Nanobody designs against a Veillonella OmpH-like protein

The target was an outer membrane protein with an OmpH-like domain from an unclassified Veillonella.

Target sequence: MKSMWKRMATGAMMVCALGLVAGCGSSEKVGVVNTEKLVQESQKAKDINKEMEAKQKEVTDRLAQVQGTQTEEQFQQTQLNAQQELQIYGQAKGKEFKAYVESNIQAVAKEKELTVVANDQAIVSGGIDITEDVLKKMNESASSGETSK

Starting nanobody, numbered sequentially along the chain: QVQLVESGGGSVQAGGSLRLSCAASGSISSNYAMAWFRQAPGKGREGVAVIGSKTKYADAVKGRFTISQDNAKNTLYLQMNSLKPEDTAMYYCAAAEELLLGGNVLKQFLYDYWGQGTQVTVSS

The two are predicted to dock like this:
């Protein structure tokens, strides 16, 4: 009994390692997400689009207000500054969106015990499609859940 | 880190053609999505074409413009045919580092890197 235990403990470690290797294909779950759909259909993306449009209008209105009070040289500089302001604003909104998407993907991946999530364009076939789950969670996480925000 | 430089802009009569080029330098990886945007005077910057996991065009340019890429030279192209006065704009090359979010969509806020632009003017 003791020698069987010692051999069994050594063989059990090898058998457990081989058993874990043999089970590896059954334990890994790959999620697939259509990111284009998340950008096109999420409330967060719609809200960011509205914010971008409002920012563009705000900047355009400011340019119109000062054009008649500045020299041509001053106005050209004001236009360059406005262009940079819009670009920086857009980059900040892009960072916000990407973090929001990543957070919701991670939440869904945890709920479904997924090992990795890939873009659906990177996968020929297979994987668990989580696009609708992610989209639903993103829309539930949006503040009021309304489009007018 | 990444620099994008557009070239090939100019003036052309309606019905003419132009080919824009965008040279990318710096730490561009194969996971970048590349796109063309344009901005007409007094208007917002709008997406024209993207090449990533699939190719997309704005409705206004579909069938007239062709986006292409030479990965060996890190160069993006826009072949513009049947040009109209409405195509007059500053054209911008753009790139996104993260393929998960950037490669398939013509939304300005998804793009991390921008060129200085090249002017295209189409006279009637």
């Amino acid at each position: 009994m003791k020698s069987m235990w010692k051999r069994m403990a050594t063989g059990a470690m090898m058998v457990c390692a081989l058993g874990l290797v043999a089970g590896c294909g059954s334990s890994e779950k790959v999620g697939v997400v259509n990111t284009e759909k998340l950008v096109q259909e999420s409330q967060k993306a719609k809200d960011i689009n509205k914010e971008m449009e409002a920012k563009q209008k705000e900047v355009t209105d400011r340019l119109a207000q000062v054009q008649g009070t500045q020299t041509e040289e001053q106005f050209q500089q004001t236009q360059l500054n406005a262009q940079q302001e819009l670009q920086i604003y857009g980059q900040a909104k892009g960072k916000e969106f990407k973090a929001y998407v990543e957070s919701n993907i991670q939440a869904v991946a945890k709920e479904k015990e997924l090992t990795v999530v890939a873009n659906d364009q990177a996968i020929v076939s297979g994987g668990i499609d989580i696009t609708e789950d992610v989209l639903k969670k993103m829309n539930e996480s949006a503040s009021s859940g309304e489009t007018s925000k | 880190q990444v620099q994008l430089v557009e070239s090939g802009g100019g003036s052309v009569q309606a019905g003419g053609s132009l080919r824009l080029s965008c040279a990318a330098s710096g730490s561009i990886s194969s996971n970048y999505a590349m796109a063309w945007f344009r901005q007409a005077p007094g208007k917002g910057r709008e997406g024209v074409a993207v090449i990533g996991s699939k190719t997309k065009y704005a409705d206004a340019v579909k069938g007239r413009f062709t986006i292409s890429q030479d990965n060996a030279k890190n160069t993006l192209y826009l072949q513009m045919n049947s040009l109209k006065p409405e195509d007059t704009a500053m054209y911008y090359c753009a790139a996104a580092e993260e393929l998960l979010l950037g490669g398939n969509v013509l939304k300005q806020f998804l793009y991390d890197y921008w060129g200085q632009g090249t002017q295209v003017t189409v006279s009637s």

All structures and effects on binding reported here were computed, not measured.

The first design combined L100G, L101N and F109G in CDR3 and behaved as a severely compromised binder in the model. The original leucines had packed against target T35, K98 and V101, and the phenylalanine against target I48, G94 and F97. No reliable pose emerged, plausibly because so much hydrophobic surface was removed at once. The starting sequence remained the working design.

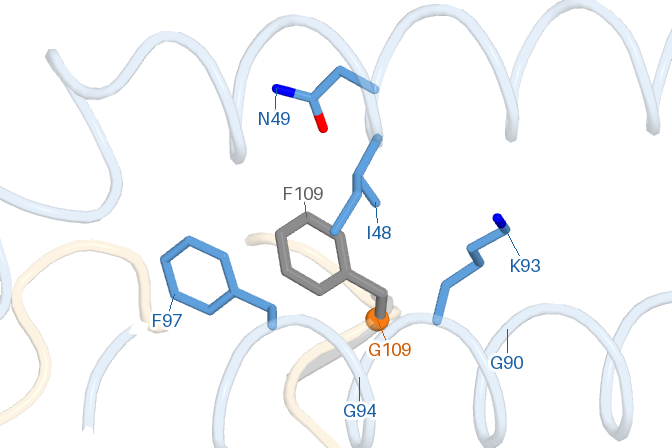
F109G laid onto the earlier pose near target I48, G94 and F97, with the old side chain gray, the new one orange and target residues blue. In every panel, a dashed line is a polar contact in that particular model; some don't hold up in repeat predictions, and the text doesn't count them.

The CDR3 variant L99F, L100K, L110S showed far poorer predicted binding and was dropped. Binder L99 had grazed target N119, L100 had rested on target T35, and L110 had packed against target V39 and F97. The variant could not be placed with confidence. Trading leucines for charged and polar residues may have hurt, but the three effects were inseparable.

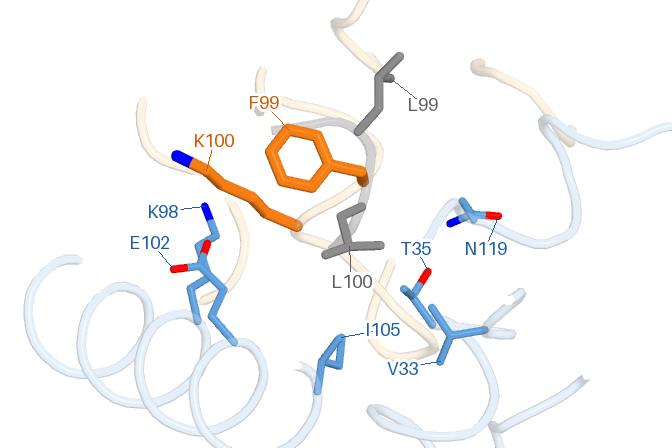
L100K and L99F laid onto the earlier pose near target T35, K98 and N119.

With S53N in CDR2 plus L100V and L101Q, the nanobody was expected to bind about as well as the working design. Binder N53 hydrogen-bonded to target Q121, where serine had only packed. Binder V100 and Q101 made faint contacts, giving up backbone hydrogen bonds to target T35 and N119 and packing on target K98 and V101. Either gains offset losses or these leucines contributed little. Nothing was carried forward.

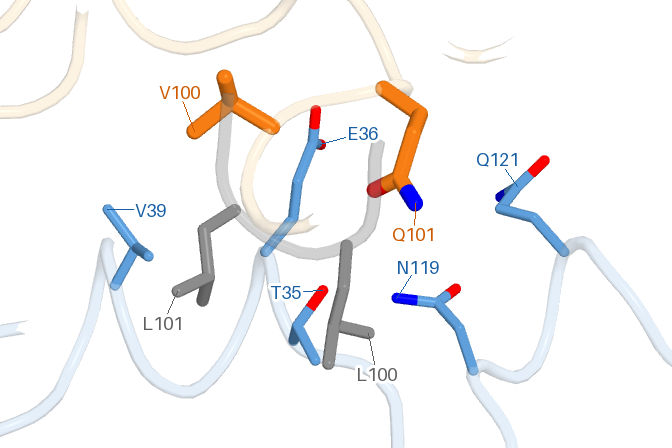
L100V and L101Q near target T35, E36 and N119, with the old binder laid onto the new pose.

The design carrying S53N, L101I and D112K was predicted to bind far less tightly and was set aside. It had no dependable pose. Binder D112, in CDR3, had formed a salt bridge with target K98 and a backbone hydrogen bond to target Q91. Lysine would put like charges together there, a plausible but unisolated cause.

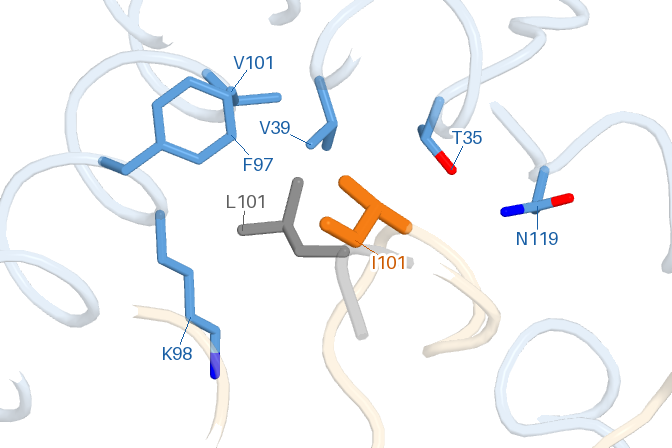
L101I near target F97, K98 and V101.

The model indicated that D112L alone greatly weakened the interface. Leucine could not pair with target K98 as aspartate had, and no credible complex was found. This suggested that the position mattered in its own right, and D112 stayed.

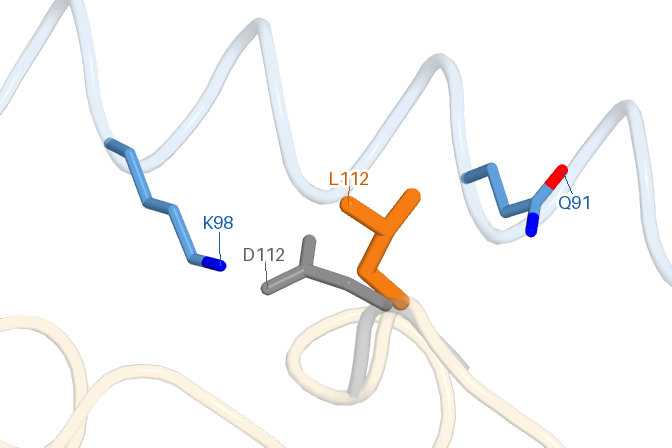
D112L laid onto the earlier pose beside target Q91 and K98.

According to the structural model, F109I sharply decreased binding. The binder's isoleucine still packed against target I48 and F97 but lost G94, and framework W114 lost its packing on target Q87. A shorter, branched side chain apparently could not replace the broad ring, so F109 was retained.

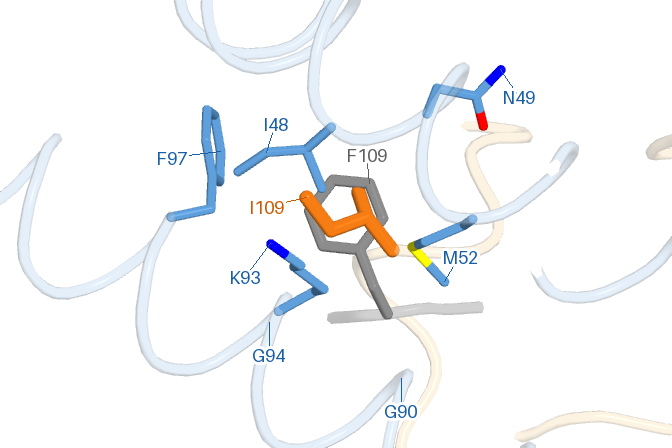
F109I among target I48, G94 and F97.

Variant D112A behaved as a compromised binder in the prediction, though less severely than D112L. Alanine kept the backbone hydrogen bond to target Q91, which needs no particular side chain, but lost the salt bridge to target K98. The missing charge likely explained the decline, and the substitution was rejected.

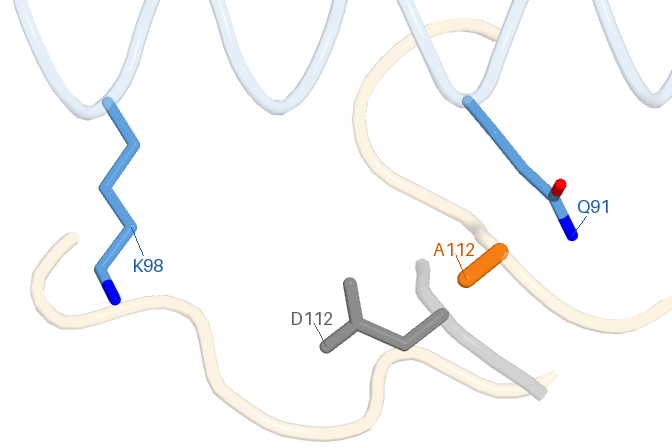
D112A beside target Q91 and K98.

The D112Y variant showed much poorer computed binding and was also rejected. No trustworthy pose remained to preserve the aspartate's bonds to target Q91 and K98. Taken with leucine and alanine, this suggested that losing the charge was costly and adding bulk made it worse.

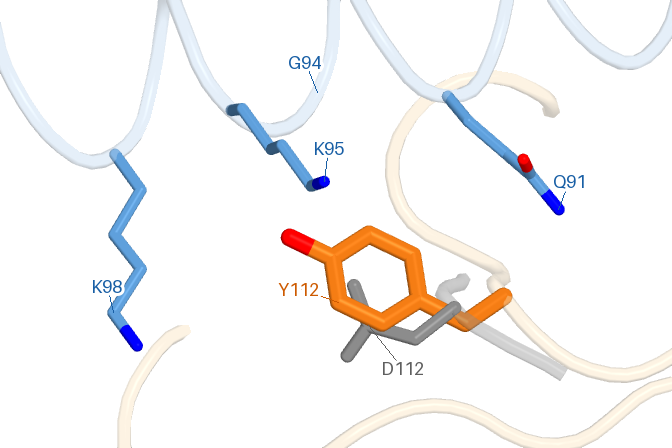
D112Y near target Q91, K95 and K98.

Combining L101K, F109M and D112E gave a design expected to bind less tightly than the working design. The pose shifted. Binder K101 traded the leucine's packing for a backbone hydrogen bond with target N119, while M109 touched target A45, M52 and F97 but not I48 or G94. Binder E112 kept the bond to target Q91 yet made no salt bridge, hinting that length mattered alongside charge. No single cause could be assigned, and none of the three was kept.

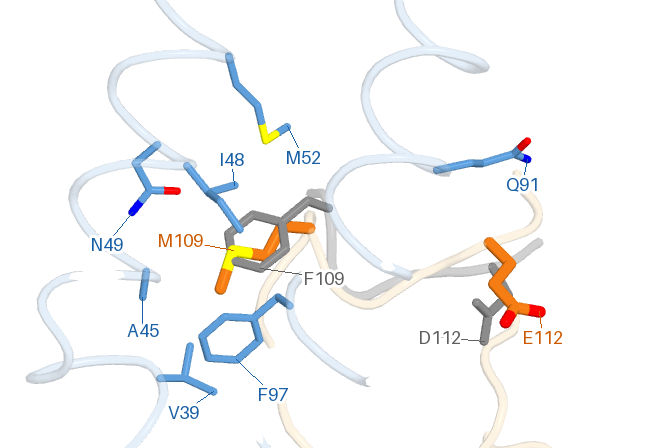
F109M and D112E near target A45, M52, Q91 and F97.

The L100G variant was predicted to bind about as tightly as the working design. Glycine only brushed target T35 and N119, where leucine had made backbone hydrogen bonds and packed on T35. The leucine therefore seemed dispensable, and the first design's collapse probably involved its other substitutions. The working design was unchanged.

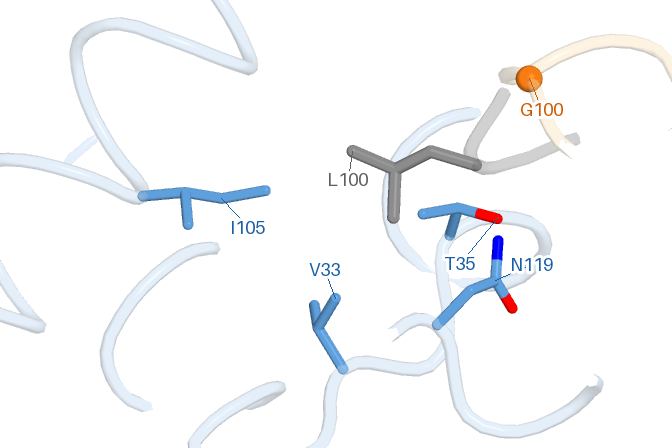
L100G near target T35 and N119.

The model indicated that K107N, in CDR3, greatly weakened the interface. The binder's lysine had packed against target N49, whereas asparagine just grazed target M52 in a different pose. That modest contact did not readily explain so large an effect, and K107 stayed.

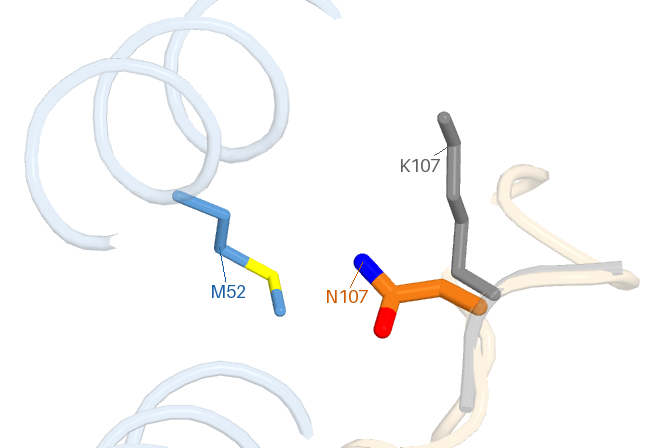
K107N near target M52, with the old binder laid onto the new pose.

According to the structural model, S53N and K54H in CDR2, together with D112E, strongly decreased binding. Binder H54 packed on target Q121, replacing the lysine's slight contact with target E36, while N53 only skimmed Q121 and K2 of the target. Binder E112 again bonded to target Q91 through its backbone but missed K98. That recurring loss was a suspect, although glutamate was never tested alone. The set was discarded.

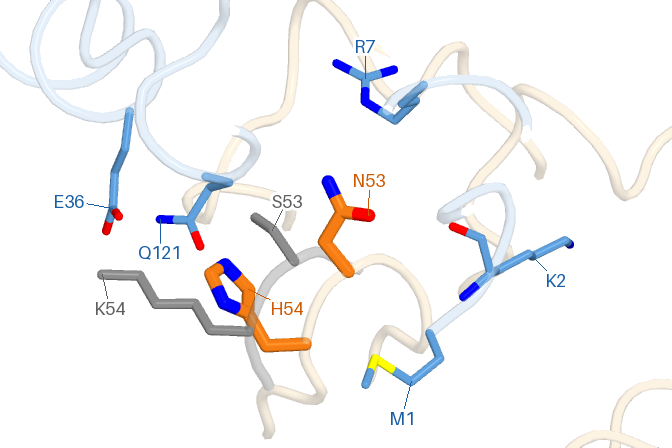
S53N and K54H near target K2, E36 and Q121.

Variant F109W behaved as a greatly improved binder in the prediction. Tryptophan kept the packing on target I48 and F97 and extended it to V39, A45, M52 and G90. It also hydrogen-bonded to target N49 and, backbone to backbone, to G94, while binder framework R45 gained a hydrogen bond to target Q87. The larger ring system, which carries a hydrogen-bond donor, appeared to fill this mostly hydrophobic patch better. This became the working design.

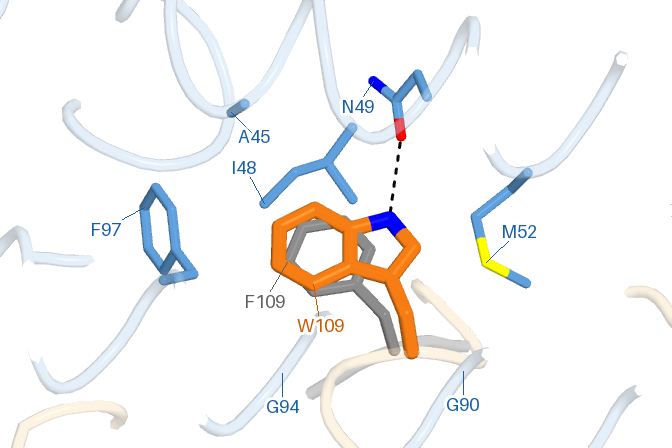
F109W among target A45, I48, N49, M52 and F97.

The W109G variant showed far poorer predicted binding than the new working design. Glycine removed the ring that had spanned target I48, M52 and F97, and no convincing pose survived. This supported a role for position 109 as an anchor, and W109 was kept.

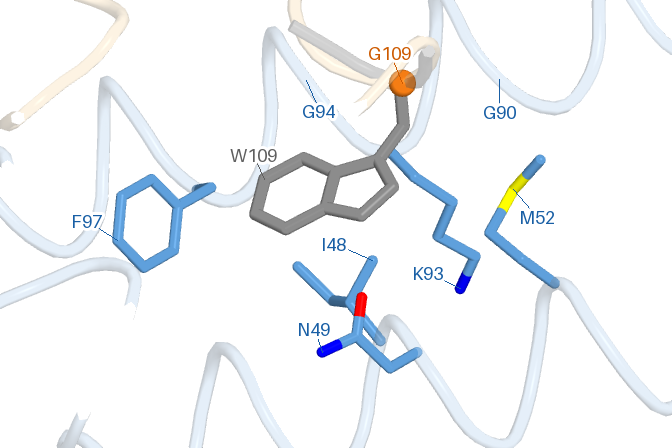
W109G laid onto the earlier pose near target I48, M52 and F97.

The CDR3 variant L100Y, L101S, Y111M was expected to bind more tightly than the working design. Binder L100 had offered only a backbone hydrogen bond to target T35, but tyrosine packed against target T35, V39, F97, K98 and V101. Positions 101 and 111 of the binder made marginal contacts before and after. Binder E97 also gained a salt bridge to target K98, and binder L99 packed on target T35. The aromatic ring was the likeliest contributor, though it was not isolated. All three substitutions entered the working design.

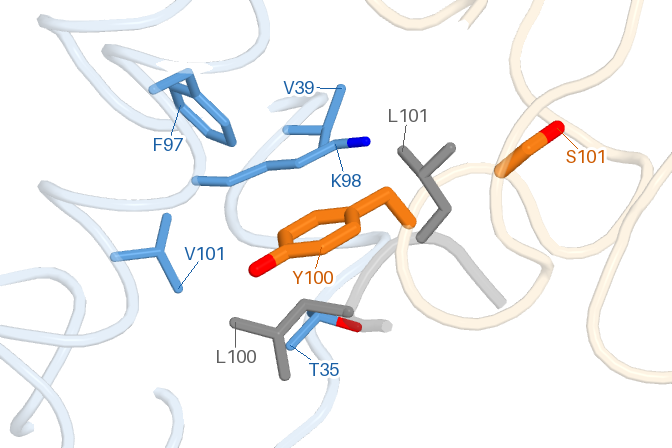
L100Y and L101S near target T35, V39, F97, K98 and V101, with the old binder laid onto the new pose.

The CDR3 design E97W, K107Y, W109M was predicted to bind far less tightly and was not adopted. It removed the acid paired with target K98, a lysine lightly touching target V39 and N49, and the tryptophan anchor. No reliable pose was obtained, and any of these losses could have contributed.

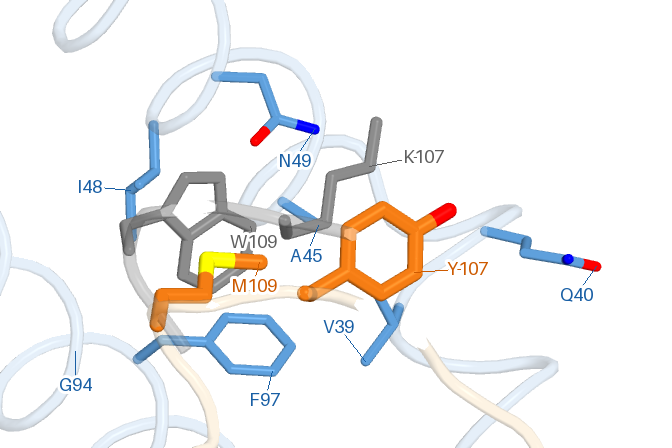
W109M and K107Y near target V39, I48, N49 and F97.

The best design overall carried L100Y, L101S, F109W and Y111M. It had a confidently modelled interface and far better predicted binding than the start.

Final sequence: QVQLVESGGGSVQAGGSLRLSCAASGSISSNYAMAWFRQAPGKGREGVAVIGSKTKYADAVKGRFTISQDNAKNTLYLQMNSLKPEDTAMYYCAAAEELYSGGNVLKQWLMDYWGQGTQVTVSS

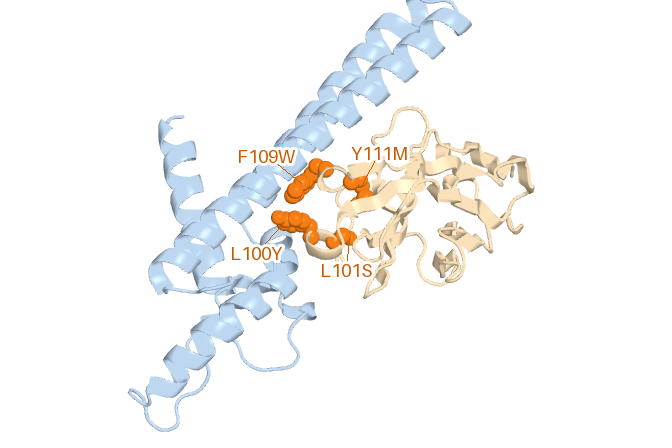
The final complex, with the target pale blue, the binder pale orange and side chains that differ from the start as orange spheres.

The predictions favored a binder that laid CDR3 across the target's helical surface. Position 109 wanted a large aromatic residue, best tryptophan, to cover target A45, I48, M52, G90 and F97 and hydrogen-bond to N49. Position 112 wanted aspartate, pairing with target K98, which binder E97 also engaged. Position 100 tolerated glycine, but tyrosine there, as part of a combined change, covered the patch around target V39, F97 and V101. Binder L99, N104, V105, Q108 and L110 and framework R45 and W114 supplied supporting contacts, while positions 101 and 111 contributed little direct contact in the final design. The predictions argued against small or aliphatic residues at 109, replacing D112, especially with a bulky uncharged residue, and exchanging K107 for asparagine.